The binder covers a largely helical surface of the Killer protein from Photorhabdus, where exposed leucines lie among aspartates and asparagines, with a pair of tyrosines at one side.

Target sequence: MIKSWKHKGLRKYYEKGTTAGIVAHHANRLDLLLNALDLASCLNDLSLPSFQLHPLTGDRKGIWAVSVSGNWRLTFEFNDGDVYTYGFQDASRRQRSESPGA

The starting binder is a nanobody (VHH) of 123 residues: DVQLVESGGGLVQPGGSLRLSCVASGFILGFYVMGWVRQAPGKGLEWVSDIRGRRRINYADSVKGRFAISRDNAKNTLYLQMNRLKPEDTAVYYCARHSLDARGDVDGQDIIAGQGTQVTVSS

Modelled complex:
């Protein structure tokens, strides 16, 4: 079950369908990924080939990613069936994490 | 084993209602685009409805306002509530699991369907 959101635009999309805070053409893929994150009971449930589930390393150790499109990723922590979403970002850029509400 | 088992079909009078069920095994139903297709006697397959994620539901114009797709994730079951049935709704109804391309569109590859359930609407 998704318990928290660091990315406000992603939360608004999930809860209300408002696309202003996401890349609009990702909406179809995000619907599937977010529903899968909400339903997963263990991390292995998310190991479908098309999700490209992988751990992050270094200073982001403990965070997982699934592929949205191209280099775009949805990042999260997973703990005992609960998901804590971190971000939605293009992994090819040198970027700061999405603001956790300012 | 990946399986889909449809049920709930039958004979019903025009204006009647039926609720179709599709029990999925071997996969988590909510991770996929799921839908209903139908085949009338002597006709090709017709798309009826699909459901994606929490909020994306689509219907063919011919059934919009009369049919309602839903999903029970705890039972891993897809439903089609069919109201105000017409003789032209007579068909075998199939539950289908779709695969997606990189854009999230149905790509027509690896479609899995059950054996279907017969719906007959006749006086």
């Amino acid at each position: 079950m998704i318990k928290s959101w660091k990315h406000k635009g992603l939360r608004k999309y999930y809860e209300k369908g408002t696309t202003a805070g996401i890349v609009a053409h990702h909406a179809n893929r995000l619907d599937l990924l977010l529903n899968a994150l909400d339903l997963a009971s263990c991390l292995n449930d998310l190991s479908l080939p098309s999700f490209q589930l992988h751990p992050l390393t270094g200073d982001r150790k403990g965070i997982w990613a699934v592929s949205v499109s191209g280099n775009w990723r949805l990042t999260f922590e997973f703990n005992d069936g609960d998901v804590y979403t971190y971000g939605f970002q293009d992994a090819s850029r040198r970027q700061r994490s999405e603001s956790p509400g300012a | 084993d990946v399986q889909l088992v449809e049920s709930g079909g039958g004979l019903v009078q025009p204006g009647g209602s039926l609720r179709l069920s599709c029990v999925a095994s071997g996969f988590i139903l909510g991770f996929y685009v799921m839908g209903w297709v139908r085949q009338a006697p002597g006709k090709g397959l017709e798309w009826v409805s699909d459901i994606r994620g929490r909020r994306r539901i689509n219907y063919a114009d011919s059934v919009k306002g009369r049919f309602a797709i839903s999903r029970d994730n705890a039972k891993n079951t897809l439903y089609l509530q069919m109201n105000r049935l017409k003789p032209e709704d007579t068909a075998v109804y199939y539950c289908a699991r779709h695969s997606l391309d990189a854009r999230g569109d149905v790509d027509g590859q690896d479609i899995i369907a059950g054996q279907g359930t017969q719906v007959t609407v006749s006086s």

Residues are numbered sequentially along each chain, not by an antibody scheme. All structures and outcomes here come from computational prediction, and none from an assay. Each round edits the template, meaning the best binder so far.

## Round 1: position 31

Phe31His gives a large predicted loss. The binder's phenylalanine, in CDR1, rests against target Ala36, Asp45, Leu46, Leu48 and Phe51, whereas the histidine variant cannot be placed reliably. A smaller, more polar ring probably suits this mostly hydrophobic patch poorly.

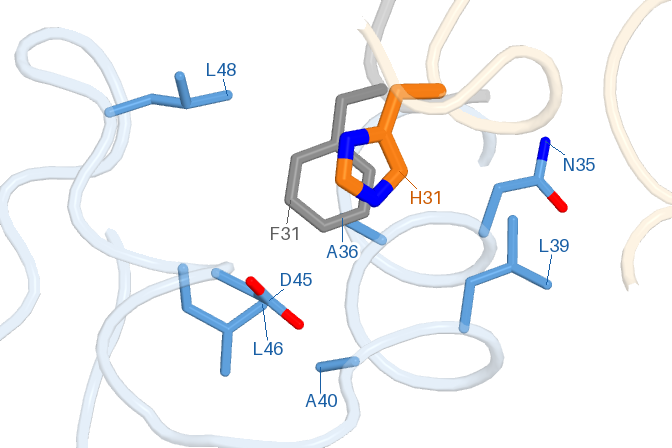
Phe31His near target Ala36, Leu39 and Leu48, with the old side chain gray, the new one orange and target residues blue. These views use one predicted model apiece and draw its polar contacts as dashes; the text follows the consensus of the predictions, so the two can differ.

## Round 2: position 56

Arg56Asn leaves predicted affinity essentially unchanged, and the template stays. Arginine hydrogen-bonds to target Asn28 and forms a salt bridge with Asp31. Asparagine hydrogen-bonds to both, which may offset the lost charge pair and some packing lost elsewhere.

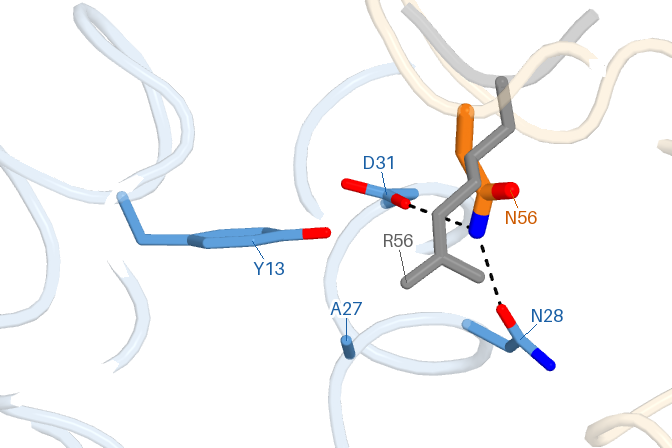
Arg56Asn beside target Asn28 and Asp31.

## Round 3: position 56

Arg56Tyr is neutral in the model and is not kept. The ring lies against target Ala27, Asn28 and Asp31 and hydrogen-bonds to the Asn28 backbone. In this pose, binder position 56 apparently needs no positive charge.

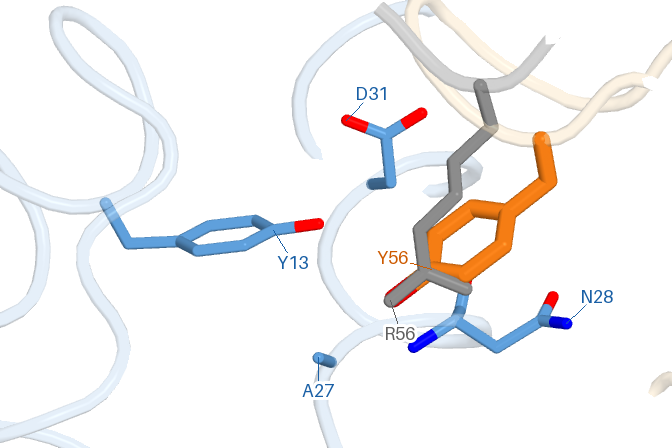
Arg56Tyr beside target Ala27, Asn28 and Asp31.

## Round 4: position 30

With Gly30Tyr, the modelled interface deteriorates sharply. The glycine backbone hydrogen-bonds to target Asn35, and no dependable binding mode emerges with tyrosine. The ring may crowd the helix, or the loop may need glycine's conformational freedom.

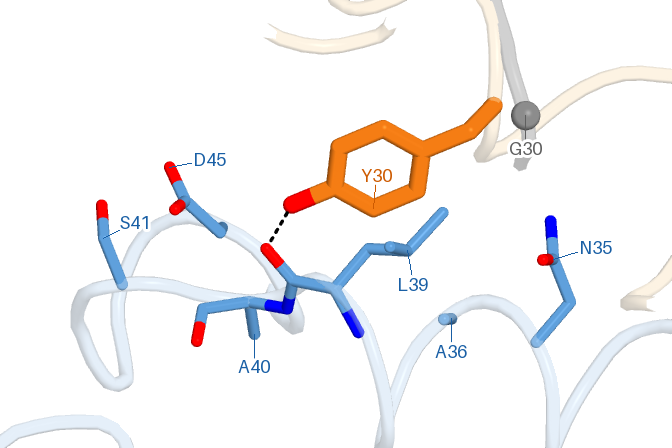
Gly30Tyr near target Asn35 and Leu39.

## Round 5: position 53

Gly53Asn gives a large predicted gain and enters the template. Glycine, in CDR2, only grazes the target, while asparagine hydrogen-bonds to target Asp31. Binder Arg52 also gains hydrogen bonds to target Asn28 and Asn35, and binder Arg55 a salt bridge to Asp31. This polar network seems to outweigh the losses, which include binder Gly30's hydrogen bond.

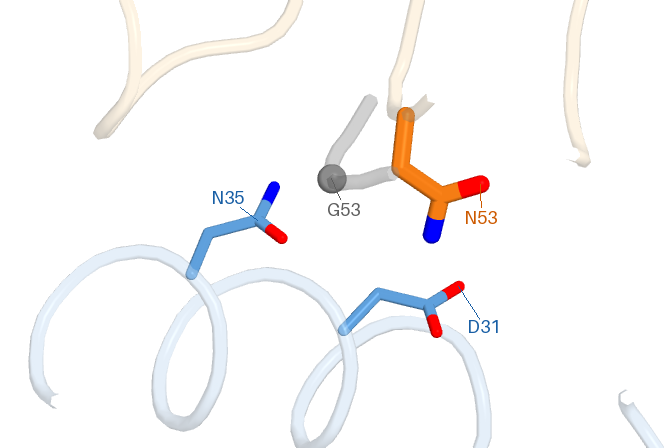
Gly53Asn with target Asp31 and Asn35.

## Round 6: position 55

Arg55Asn is expected to enhance affinity and is carried forward. Arginine contacts target Tyr13, Lys16, Gly17 and Asp31, whereas asparagine merely brushes Tyr14 and Glu15.

The pose shifts, however. Binder Arg56 now holds the contacts that Arg55 gives up, Arg52 pairs with target Asp31, and binder Tyr32 and Val33 meet target Leu32 and Asp31, respectively. Contact with target Asp45 is lost. The benefit probably comes from this rearrangement more than from the asparagine's own contacts.

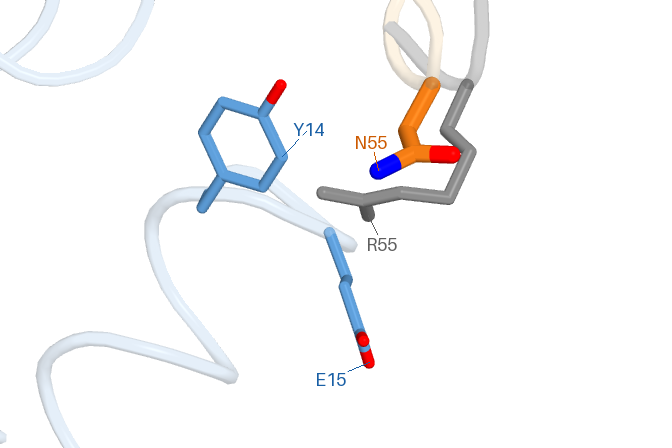
Arg55Asn near target Tyr14 and Glu15, with the old binder laid onto the new pose.

## Round 7: positions 31, 56 and 104

Phe31His/Arg56Leu/Gly104His is expected to reduce affinity. His31 keeps target Ala36 and adds a backbone hydrogen bond to Asn35, but loses Leu39 and Leu48. Leu56 touches only target Lys16, giving up the bonds to Tyr13 and Asp31. Binder position 104 has no lasting contact either way, so the first two edits are the likelier causes.

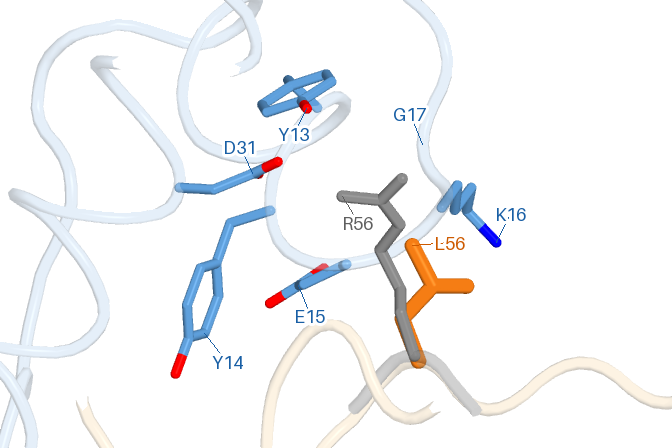
Arg56Leu with target Tyr13, Lys16 and Asp31.

## Round 8: positions 30, 33 and 54

Gly30Leu/Val33Ile/Arg54Tyr brings a large predicted loss, leaving the binder's placement uncertain. In the template, Arg54 touches target Met1 and forms a salt bridge with Asp38, which tyrosine cannot reproduce. The other edits add bulk near the target helix, and the three effects cannot be separated.

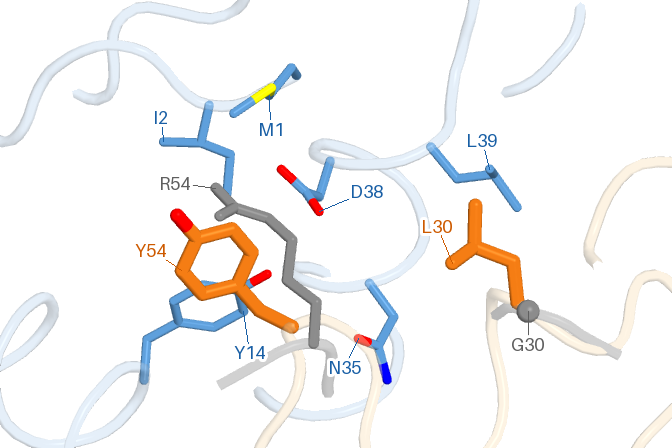
Arg54Tyr and Gly30Leu, laid onto the template's pose, near target Met1, Asn35 and Asp38.

## Round 9: positions 32, 53 and 56

Under Tyr32Asn/Asn53Asp/Arg56Leu, the modelled interface deteriorates severely, and no credible complex emerges. The template's Tyr32 covers target Leu32, while its Asn53 and Arg56 hydrogen-bond to the backbones of target Tyr14 and Tyr13. Adding a carboxylate while removing an arginine near target Asp31 may be electrostatically unfavorable, though no edit is isolated.

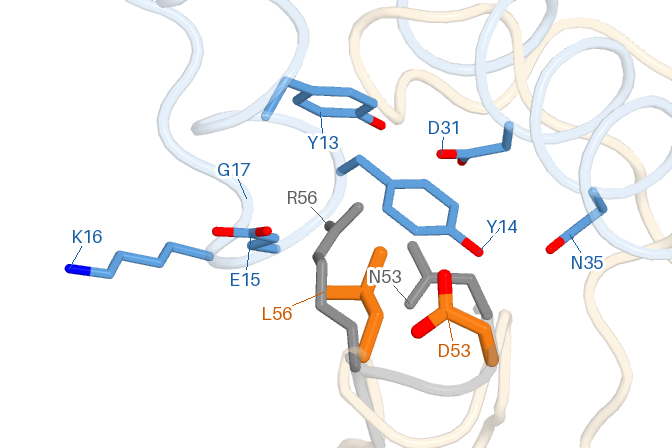
Arg56Leu and Asn53Asp, laid onto the template's pose, near target Tyr13, Tyr14 and Asp31.

## Round 10: positions 30, 32 and 103

Gly30Tyr/Tyr32Met/Arg103Gln is expected to reduce affinity greatly. The variant finds no reliable pose. Gly30Tyr, damaging alone in round 4, could suffice, although replacing the ring over target Leu32 may contribute. Binder Arg103 has no stable target contact to lose.

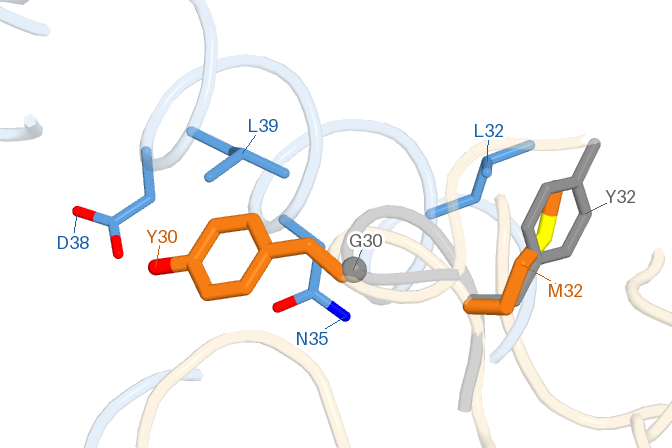
Gly30Tyr and Tyr32Met, laid onto the template's pose, near target Leu32, Asn35 and Leu39.

## Round 11: position 31

Phe31His alone produces a large predicted loss on this template. Phenylalanine's packing against target Ala36, Leu39 and Leu48 gives way to an uncertain placement. The contacts do not explain why the same edit fares less badly within the round 7 combination.

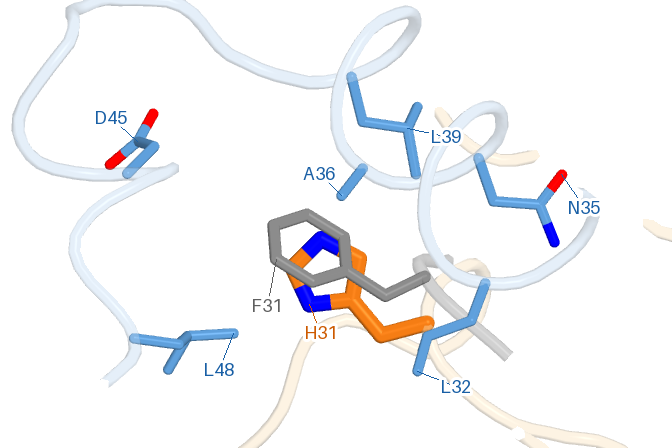
Phe31His facing target Ala36, Leu39 and Leu48.

## Round 12: positions 100, 104 and 107

With Leu100Val/Gly104His/Asp107Asn, the modelled interface improves, and all three CDR3 edits join the template. Valine touches target Leu32 just as leucine does, and the other two positions have no persistent partner on the target before or after. The contacts leave the gain unexplained; loop shape or the removal of a negative charge might matter.

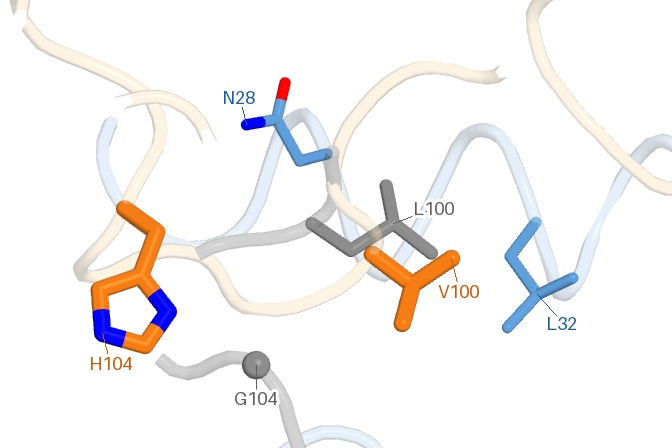
Leu100Val and Gly104His with target Asn28 and Leu32.

## Round 13: positions 30, 53 and 56

Gly30Phe/Asn53Val/Arg56Met causes a large predicted loss, with no trustworthy pose. Valine and methionine side chains cannot hydrogen-bond as their predecessors can, and the salt bridge to target Asp31 goes with the arginine. Phenylalanine again puts bulk at binder position 30. Any of these could be responsible.

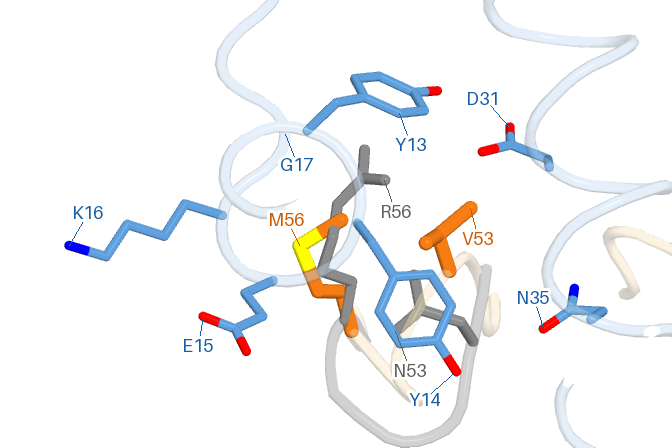
Arg56Met and Asn53Val, laid onto the template's pose, near target Tyr13, Tyr14 and Asp31.

## Round 14: position 31

Phe31His, now alongside the edited CDR3, is expected to reduce affinity. Histidine retains target Ala36 and makes a backbone hydrogen bond to Asn35, but no longer reaches Leu39 or Leu48. Binder Arg54 also loses its packing against target Asp38. The new bond seems a poor exchange for covering the leucines.

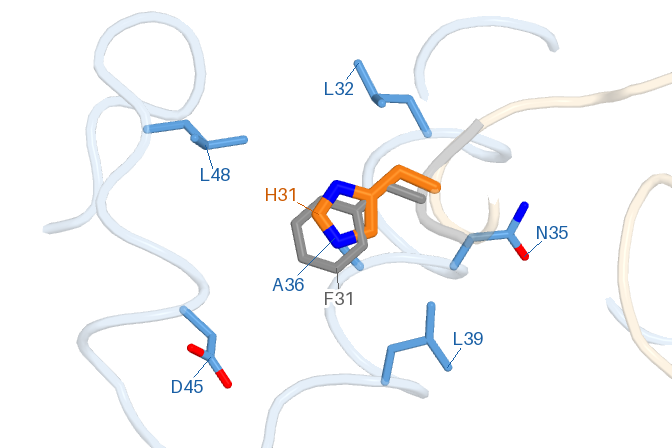
Phe31His among target Asn35, Ala36, Leu39 and Leu48.

## Round 15: positions 54, 56 and 99

After Arg54Gln/Arg56Tyr/Ser99Ile, the modelled interface deteriorates markedly. Both arginines' salt bridges, to target Asp38 and Asp31, disappear. Tyr56 touches only target Gly17, Gln54 and Ile99 make no lasting contact, and binder Val100 leaves target Leu32. Arg56Tyr is neutral in round 3, but may cost more in the shifted pose; this combination cannot settle that.

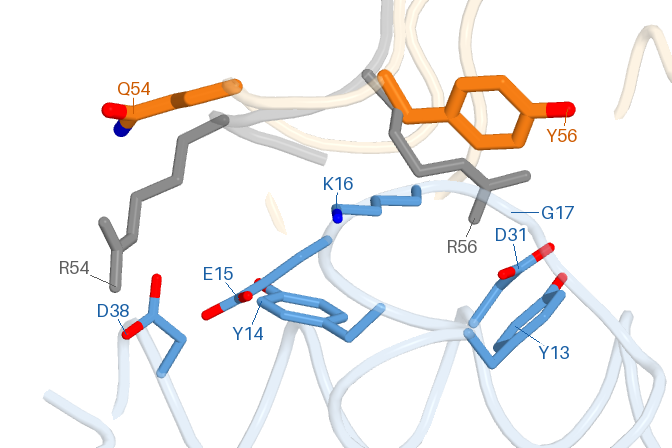
Arg56Tyr and Arg54Gln with target Gly17, Asp31 and Asp38.

## Round 16: position 33

Val33Asn results in a predicted loss. Asparagine keeps valine's contact with target Asp31 and even adds a hydrogen bond, while binder Arg54 loses packing against target Asp38. Stripping water from the amide may cost more than the new bond returns.

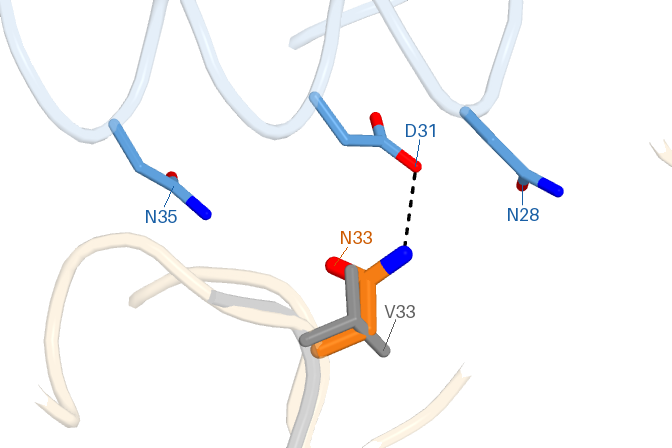
Val33Asn beside target Asn28, Asp31 and Asn35.

## Round 17: position 101

Asp101Arg makes no appreciable difference to predicted affinity and is not adopted. Aspartate scarcely reaches target Asn28, and arginine finds no steady partner, so the charge reversal probably lies too far out to matter.

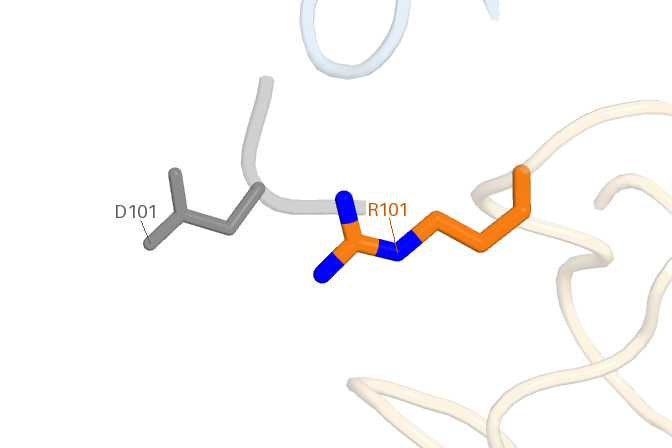
Asp101Arg, with the old binder laid onto the new pose and no target residue near enough to draw.

## Round 18: positions 30, 52 and 53

Gly30Thr/Arg52Ser/Asn53Gln is expected to reduce affinity substantially, and the complex cannot be modelled with confidence. Serine cannot replace Arg52's salt bridge to target Asp31, glutamine may be too long for the bond to target Tyr14, and threonine adds a branched side chain at position 30. Their individual shares are unknown.

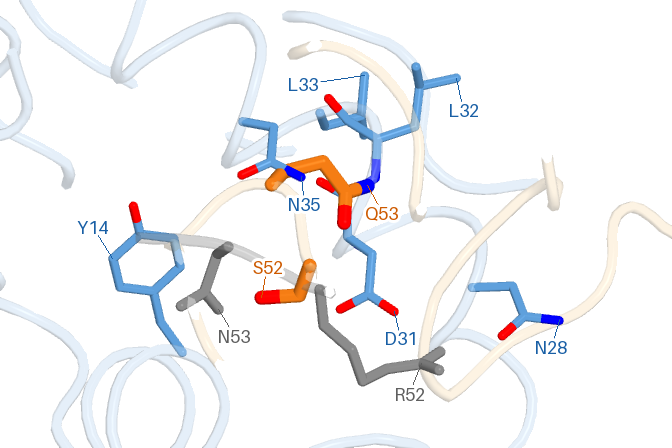
Asn53Gln and Arg52Ser, laid onto the template's pose, near target Tyr14, Asp31 and Asn35.

## The resulting design

The best design carries Gly53Asn/Arg55Asn/Leu100Val/Gly104His/Asp107Asn, with a confidently modelled interface and a large predicted gain over the start.

Final sequence: DVQLVESGGGLVQPGGSLRLSCVASGFILGFYVMGWVRQAPGKGLEWVSDIRNRNRINYADSVKGRFAISRDNAKNTLYLQMNRLKPEDTAVYYCARHSVDARHDVNGQDIIAGQGTQVTVSS

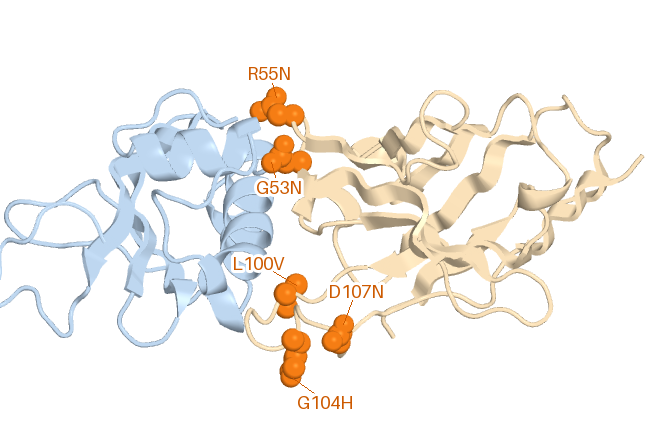
The whole final complex, with the target pale blue, the binder pale orange and side chains that differ from the start as orange spheres.

The predictions favor a binder that covers the target's leucines and pairs with its aspartates. Binder Phe31 supplies a hydrophobic ring for target Ala36, Leu39 and Leu48, while binder Tyr32 and Val100 cover target Leu32. In CDR2, Arg52 and Arg56 pair with target Asp31, and Arg54 with target Asp38, although the case for keeping these arginines rests on combined edits. Single edits support asparagine at binder position 53, where it finally bonds to the target Tyr14 backbone, and at 55, where it appears to act through the pose.

The predictions disfavor histidine at binder position 31, asparagine in place of Val33, and combinations that strip CDR2 of its salt bridges. Position 30 is best left as glycine: every variant that enlarges it suffers a large predicted loss, though only tyrosine is tested alone.